# A minibinder against a Bacillaceae spore coat protein

The starting design is a helical minibinder of 80 residues, set against a spore coat protein from Bacillaceae. Its first helix lies along a target loop, while its second spans that loop and a neighbouring target helix. Nothing here is measured in a lab: structures and outcomes alike are computed.

Target sequence: MRALPSVDLGIMAEHLAAHEGVINKLQYYHSIASNQILKDILSLQTEIMLNHVEVMSSFINPRINQELNVPPLDIYQDVSFNFDSNDYQYHDNWITLETHNTAKCMANQNYVSSLMMKDARVKKAHEEMALQQAHIQELYGRLISMMDWSYVPQSSIDSQTKTYQFYNQVFQWQ

Starting design: SEIERLRKQISKALQDLLFSNDFMKTPEGRFLAALLRNALAANDFDEAHEVAERIAEEAGDEDPAMRELRRLVEIARERQ

In silico complex, binder last:
């Protein structure tokens, strides 16, 4: 195994600490959550993050000679949204909102990190990590919507029309 | 496809094994699980078989999830 660029190692050290904290948080949430869809998303997020740790370990450990990559998310089990699942407790609501934000933030952090990294394999792995967290964020968002745990205000047709008219002058769409 | 379905079934068996078996919770077990997922993603079922056998050496063959994992990997090897 060759030496890593300093920026790649330094960023992964930060990500490993973040993964440790988040994995422990997700495992705690799983132990107290009641809604089965929430538990399934928590399990999937925990599983992909444990995999991310193993992949980063394989980049950092100079004695590992077997290559690891972050697999496509479709290798994992899909989360089923059974529309008859309505069991929940009060804390399922705020756990879902909190983990939705965690996944969003981790997706952003991993993608920004990939742009700074120099080793092609490390860079690609963090791109995949970012996309996996973005998918997890979408799963939490779907649960939030299904349970009516948030309000999504709508814009107006007038605002859309004005926006279109303004940029039509620039881009000459129609 | 049949290959995509087999990959999902193998992944399910691996996930069941990760929950049921103490070896799979160790760093070595977690590394082998990651290696198996890489082999599945590449449709390399000869490598998947080798990794599954490395897992079985430590996890044992009494766990139904281990037996199912090995069975499914063998089916996928034969059909590649």
């Amino acid at each position: 195994m060759r030496a890593l660029p300093s920026v790649d190692l330094g960023i992964m050290a930060e990500h490993l600490a973040a993964h440790e904290g988040v994995i422990n948080k997700l495992q705690y949430y799983h132990s107290i959550a009641s809604n089965q869809i929430l538990k399934d998303i928590l399990s999937l997020q925990t599983e992909i993050m444990l995999n991310h740790v193993e992949v980063m370990s394989s980049f950092i450990n100079p004695r590992i000679n077997q290559e690891l990559n972050v697999p496509p998310l479709d290798i994992y089990q899909d989360v089923s949204f059974n529309f008859d699942s309505n069991d929940y407790q009060y804390h399922d609501n705020w756990i879902t909102l909190e983990t939705h934000n965690t996944a969003k933030c981790m997706a952003n952090q991993n993608y920004v990190s990939s742009l700074m990294m120099k080793d092609a394999r490390v860079k690609k792995a963090h791109e995949e990590m970012a996309l996996q967290q973005a998918h997890i964020q979408e799963l939490y968002g779907r649960l939030i919507s299904m349970m009516d745990w948030s309000y999504v205000p709508q814009s107006s047709i007038d605002s859309q029309t004005k926006t279109y008219q303004f940029y039509n002058q620039v881009f000459q769409w129609q | 496809s049949e290959i995509e379905r087999l990959r999902k079934q193998i992944s399910k068996a691996l996930q069941d094994l990760l929950f049921s078996n103490d070896f799979m919770k160790t760093p070595e077990g977690r590394f082998l699980a990651a290696l198996l997922r890489n082999a599945l993603a590449a449709n390399d079922f000869d490598e998947a078989h080798e990794v599954a056998e490395r897992i079985a050496e430590e996890a044992g063959d009494e766990d139904p999830a281990m037996r199912e994992l090995r069975r499914l990997v063998e089916i996928a090897r034969e059909r590649q």

Mutations are always in the binder. Each variant is built on, and compared with, the current lead, initially the starting design.

## The second helix and its neighbours

How does binding shift with arginine 30 to glutamine, phenylalanine 31 to alanine and leucine 36 to alanine? Arg30 forms a salt bridge with target Glu47, Phe31 rests on target Ile64, Gln66 and Leu68, and Leu36 has no lasting partner.

Predicted binding falls sharply, and no reliable complex emerges. Losing a charge pair and an aromatic surface together may be responsible.

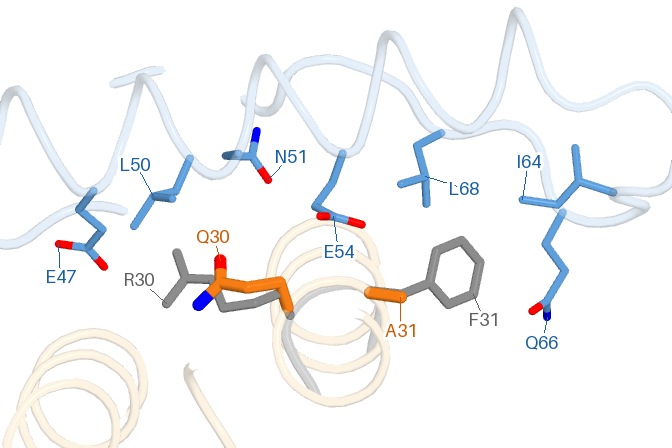
Arginine 30 to glutamine and phenylalanine 31 to alanine near target Glu47 and Leu68, with old side chains gray, new ones orange and target residues blue. In every panel, a dashed line is a polar contact in that particular model; the text counts only contacts that most of the models share.

How would lysine 8 to arginine and asparagine 38 to methionine change engagement? Lys8 hydrogen-bonds to the target backbone and pairs with target Asp78; Asn38 bonds to the backbone of target Asn69.

Modelled engagement weakens. Arg8 only grazes the loop and Met38 leans on target Leu68, so lost polar bonds are the likely cost.

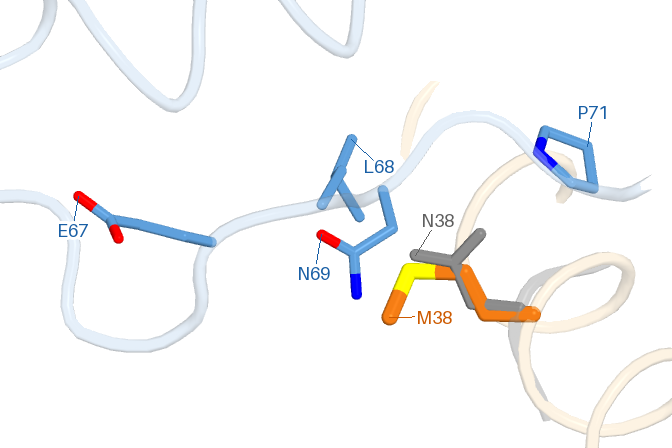
Asparagine 38 to methionine, by target Leu68 and Asn69.

Is there cause for concern with leucine 18 to aspartate, arginine 30 to asparagine and asparagine 38 to isoleucine? Leu18 brushes target Glu47, Arg30 pairs with it, and Asn38 holds target Asn69.

Yes, binding is predicted to worsen greatly, with no dependable placement. The mutations remove two polar links and may bring like charges together.

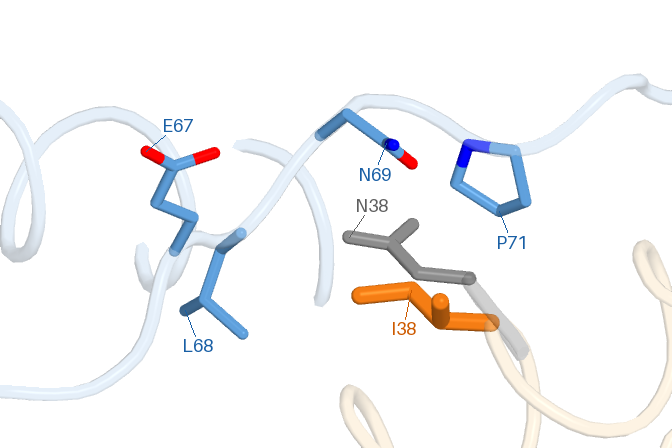
Asparagine 38 to isoleucine, by target Leu68 and Asn69.

Are phenylalanine 31 to serine and leucine 40 to tyrosine favourable? Phe31 covers target Ile64 and Leu68, and Leu40 touches target Ile75.

No, the prediction is strongly unfavourable and the binder's position uncertain. Serine offers little to a nonpolar patch, though the bulkier tyrosine could also contribute.

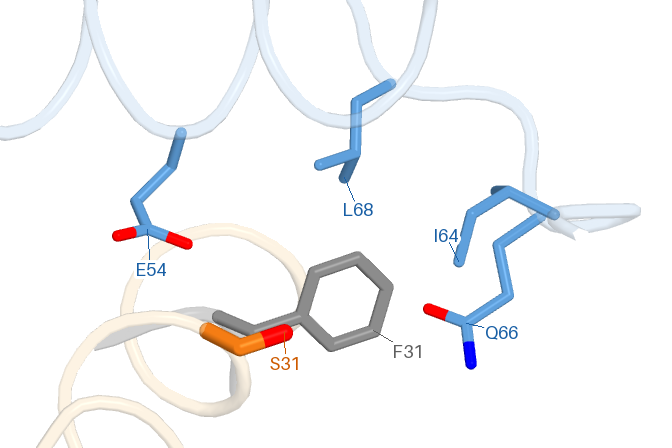
Phenylalanine 31 to serine, by target Ile64, Gln66 and Leu68.

## Around the target's Glu47

Is binding gained or reduced with serine 11 to aspartate and leucine 18 to tyrosine? Ser11 bonds to the backbone of target Ile75, and Leu18 just reaches target Glu47.

Neither: predicted binding is about the same, and the current lead stays. Tyr18 bonds to target Gln27 and lies along its helix, while Asp11 bonds to the backbone of target Gln77. Losses elsewhere, including Lys8's salt bridge, may offset these gains.

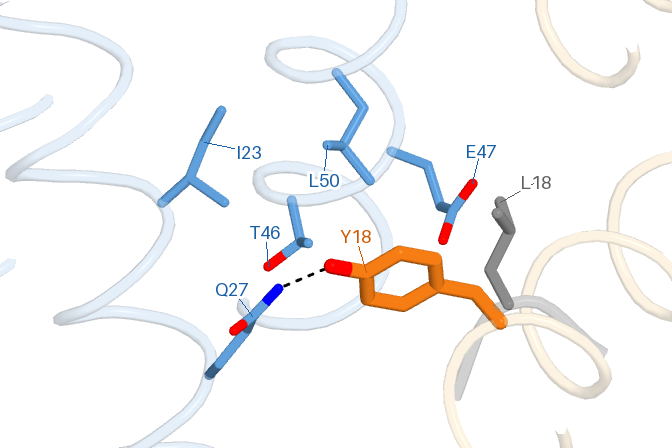
Leucine 18 to tyrosine near target Gln27, Glu47 and Leu50, with the old binder overlaid on the new pose.

Do arginine 30 to glutamate and arginine 54 to alanine help or hurt? Arg30 contacts target Glu47, Leu50 and Glu54; the binder's Arg54 skims target Gln66.

They hurt predicted binding badly, leaving no trustworthy arrangement. Glu30 would plausibly be repelled by the target's two glutamates.

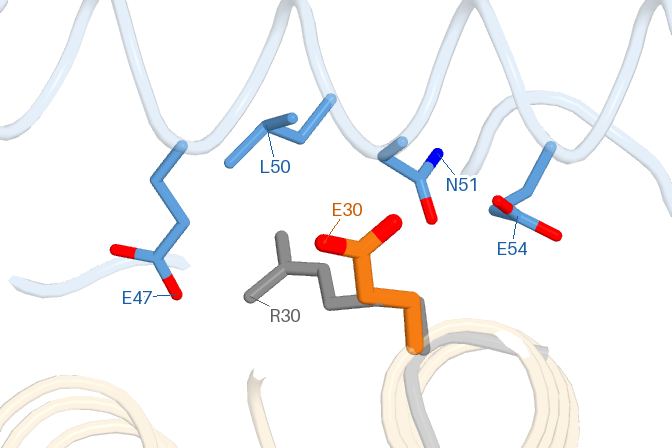
Arginine 30 to glutamate, by target Glu47 and Glu54.

Does binding shift with serine 11 to threonine, glutamine 15 to asparagine and asparagine 38 to phenylalanine? Ser11 and Asn38 bond to the target backbone, and Gln15 grazes target Gln77.

It shifts far downward in the prediction, which settles on no convincing complex. Phenylalanine cannot supply Asn38's side-chain hydrogen bonding, but the blame cannot be assigned.

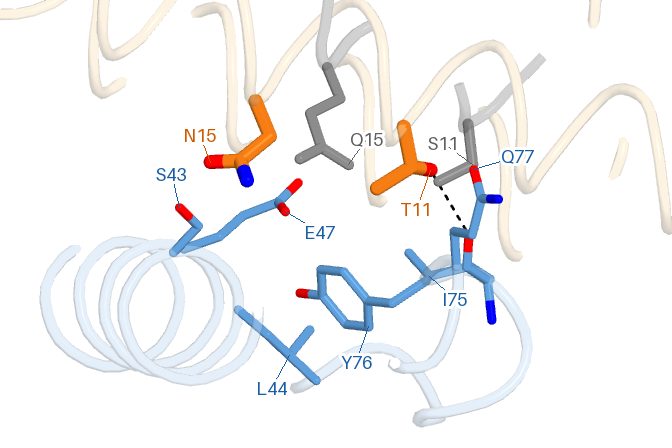
Serine 11 to threonine and glutamine 15 to asparagine, by target Glu47, Ile75 and Gln77.

What do serine 11 to glutamate, arginine 37 to tyrosine and glutamate 47 to histidine do to engagement? Ser11 bonds to target Ile75, Arg37 pairs with target Glu47, and the binder's own Glu47 has no steady contact.

Computed engagement weakens. Tyr37 hydrogen-bonds to target Glu47, but Glu11 puts a negative charge near that same residue, probably causing repulsion.

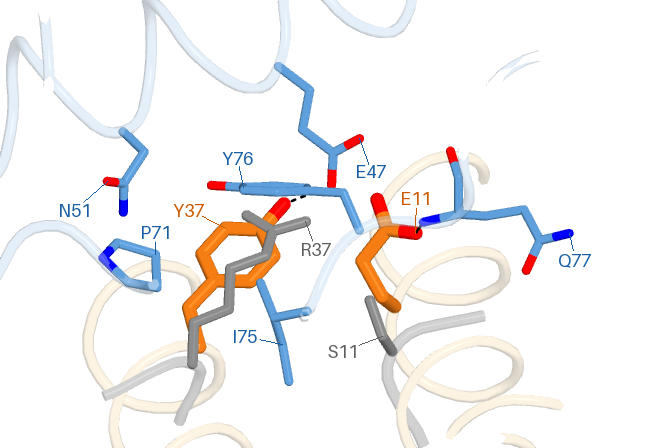
Arginine 37 to tyrosine and serine 11 to glutamate, by target Glu47 and Tyr76.

## Between the target's helix and loop

Is there cause for concern with alanine 34 to serine, arginine 37 to isoleucine and asparagine 38 to glutamine? Ala34 touches target Leu68, Arg37 meets target Glu47, Ile75 and Tyr76, and Asn38 holds target Asn69.

No, predicted binding improves, and this variant becomes the current lead. Ser34 bonds to target Asn51, Ile37 nestles against target Pro71 and Tyr76, and Gln38 keeps the backbone bond. Ser11 switches to target Glu47. The new bonds and nonpolar packing together seem to outweigh the salt bridges lost at positions 8 and 37.

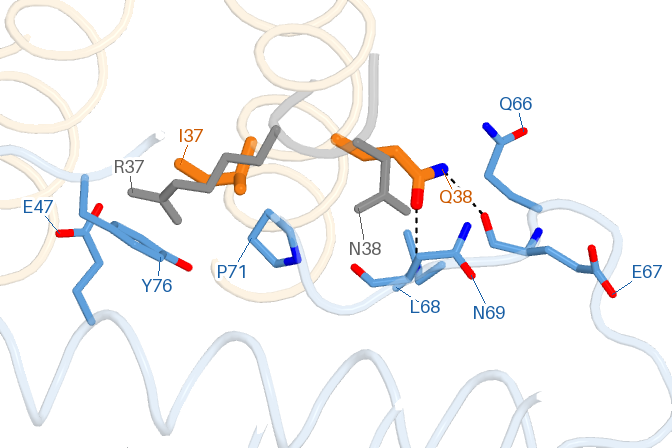
Arginine 37 to isoleucine and asparagine 38 to glutamine, by target Asn69, Pro71 and Tyr76.

Are serine 11 to alanine, leucine 18 to glutamate and alanine 41 to aspartate favourable? Ser11 now bonds to target Glu47, Leu18 rests on target Glu47 and Leu50, and Ala41 skims target Pro71, Pro72 and Ile75.

No, they are predicted to be very unfavourable. Target Glu47 loses its bonds from Ser11 and Gln15 and gains a like-charged neighbour in Glu18, a likely penalty. Asp41 sits against the prolines.

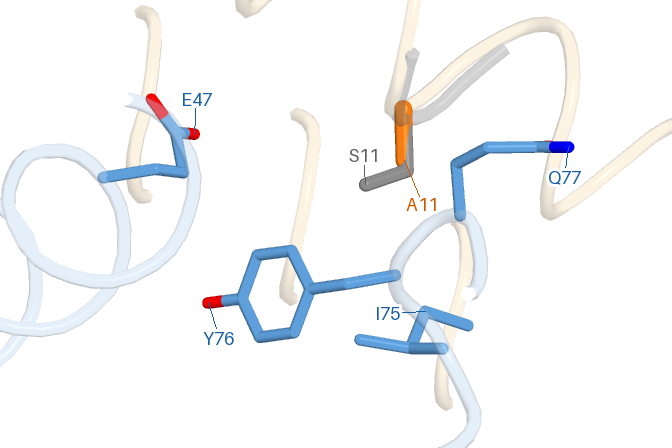
Serine 11 to alanine, by target Glu47 and Tyr76.

Is binding gained or reduced with glutamine 15 to arginine and glutamine 38 back to asparagine? Gln15 touches target Ser43 and bonds to target Glu47; Gln38 bonds to target Asn69.

Predicted binding is gained, and both mutations join the current lead. Arg15 forms a salt bridge with target Glu47 and bonds to the backbone of target Gln77, plausibly tying helix and loop together. Asn38 keeps the backbone bond and adds packing on target Asn69.

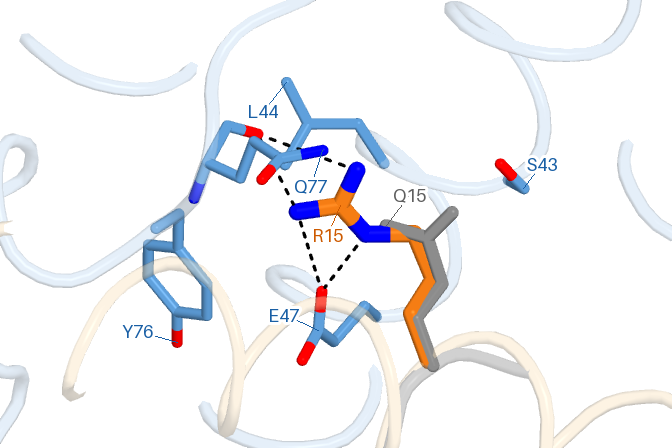
Glutamine 15 to arginine, by target Glu47 and Gln77.

Do lysine 12 to leucine and asparagine 38 to valine help or hurt? Lys12 lies on target Gln77, and Asn38 contacts target Leu68 and Asn69.

They hurt considerably in the model. Leu12 keeps its contact, but Val38 retains only target Leu68, which points to the missing Asn69 bond. Ser11 also loses a backbone bond.

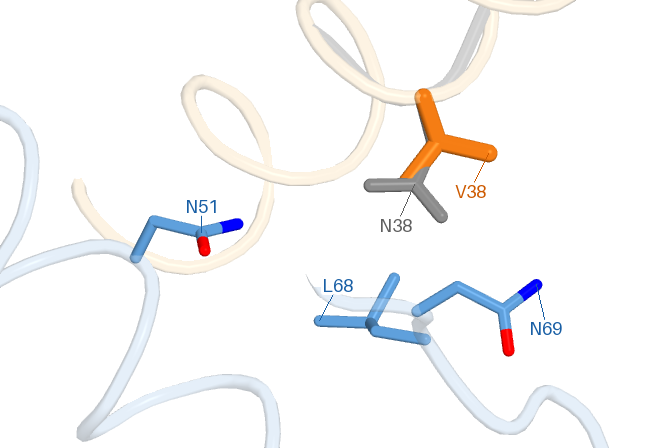
Asparagine 38 to valine, by target Leu68 and Asn69.

## The first helix and the flanking contacts

How does binding shift with leucine 18 to arginine and leucine 35 to glutamine? Leu18 rests on target Glu47 and Leu50, and Leu35 on target Gln66.

Predicted binding shifts downward. Arg18 keeps the same neighbours without forming a salt bridge, Gln35 bonds to target Gln66, and Arg30 leaves target Leu50. Poorer nonpolar packing is a possible cause.

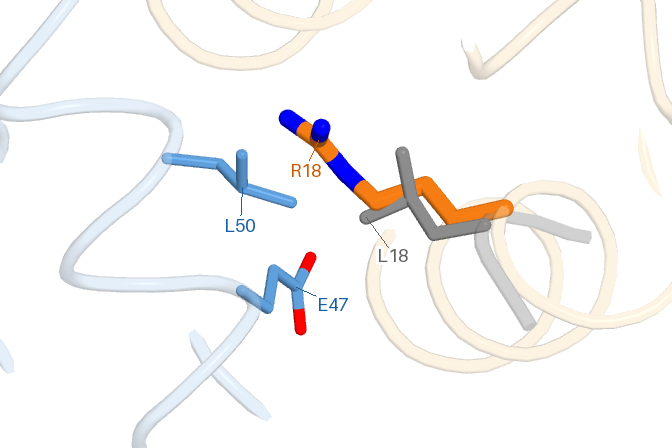
Leucine 18 to arginine, by target Glu47 and Leu50.

How would lysine 8 to glutamate and arginine 15 to valine change engagement? Lys8 touches target Gln77, while Arg15 links target Glu47 and Gln77.

Modelled engagement weakens greatly. Glu8 still touches the loop, but short, uncharged Val15 makes neither polar link. Ser11 and Ser34 also lose hydrogen bonds, suggesting a wider loosening.

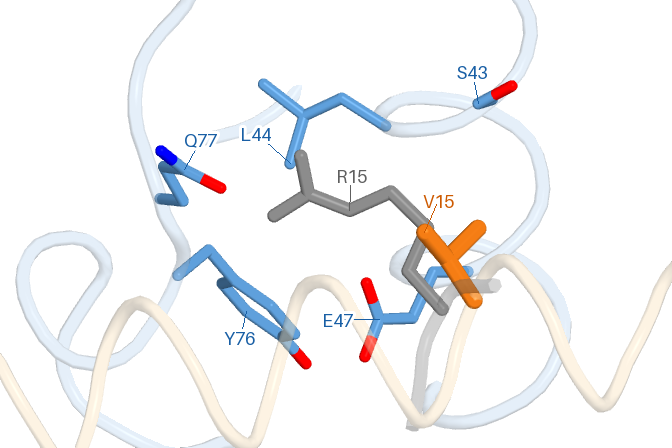
Arginine 15 to valine, by target Ser43, Glu47 and Gln77.

Is there cause for concern with serine 11 to lysine, phenylalanine 31 to tryptophan and glutamate 47 to lysine? Ser11 bonds to the backbone of target Ile75 and Gln77, Phe31 covers target Leu68, and the binder's Glu47 grazes target Gln66.

Yes, binding is predicted to be much worse, with no credible docking. Larger side chains might crowd the interface, but there are no contacts to confirm it.

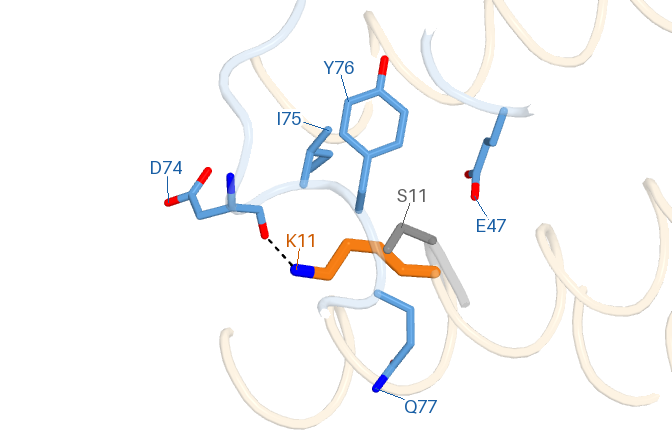
Serine 11 to lysine, by target Ile75, Tyr76 and Gln77.

Are phenylalanine 19 to tyrosine, leucine 35 to phenylalanine and isoleucine 37 to valine favourable? Phe19 meets target His30, Ser43 and Thr46, Leu35 meets target Gln66, and Ile37 meets target Pro71, Ile75 and Tyr76.

No, the prediction is unfavourable. Tyr19 bonds to target Thr46 and Phe35 reaches target Leu68, but Val37 loses target Ile75 and Arg30 loses target Leu50. These packing losses may outweigh the gains.

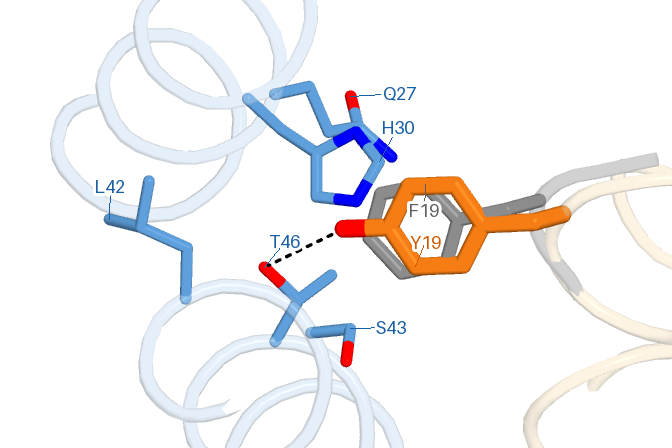
Phenylalanine 19 to tyrosine, by target His30, Ser43 and Thr46.

Is binding gained or reduced with lysine 8 to arginine, glutamine 9 to lysine and arginine 15 to lysine? Lys8 and, faintly, Gln9 touch target Gln77, which Arg15 links to target Glu47.

Predicted binding is greatly reduced, and the binder shifts. Arg8 moves to target Pro71 and Ile75, Lys9 finds no steady partner, and Lys15 bonds to target Ser43 without either of arginine's links. Positive charge alone appears insufficient there.

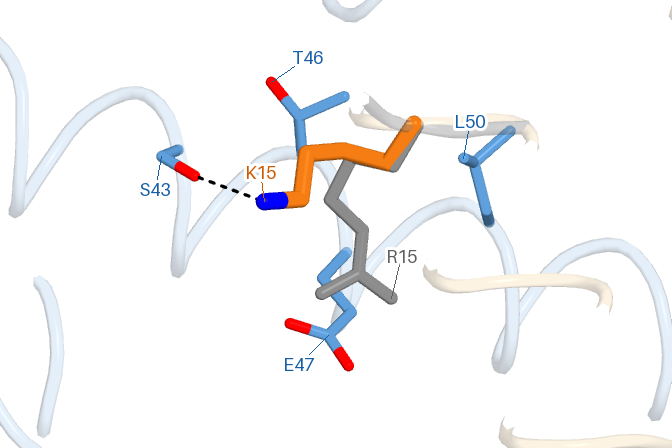
Arginine 15 to lysine near target Ser43 and Glu47, with the old binder overlaid on the new pose.

## What this target asks of a binder

The best design carries glutamine 15 to arginine, alanine 34 to serine and arginine 37 to isoleucine. Its interface is confidently modelled, and its predicted binding is far better than the starting design's.

Final design: SEIERLRKQISKALRDLLFSNDFMKTPEGRFLASLLINALAANDFDEAHEVAERIAEEAGDEDPAMRELRRLVEIARERQ

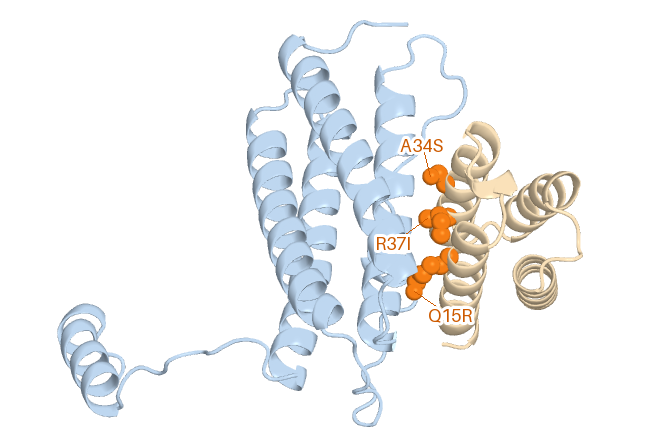
The final complex, with the target pale blue, the binder pale orange and side chains that differ from the start as orange spheres.

Because mutations came in groups, each position's role is inferred. The predictions favor arginine at binder position 15, spanning target Glu47 and the Gln77 backbone, and an amide at 38 to bond to target Asn69. They favor serines at 11 and 34, bonding to the target loop and Asn51 respectively, and isoleucine at 37 against target Pro71, Ile75 and Tyr76. Leu18 and Arg30 over target Leu50, and Phe31 on target Leu68, appear worth keeping.

They disfavor nonpolar residues at 38, charged residues at 18, and negative charge close to target Glu47 or Glu54, although aspartate at 11 is tolerated alongside tyrosine at 18.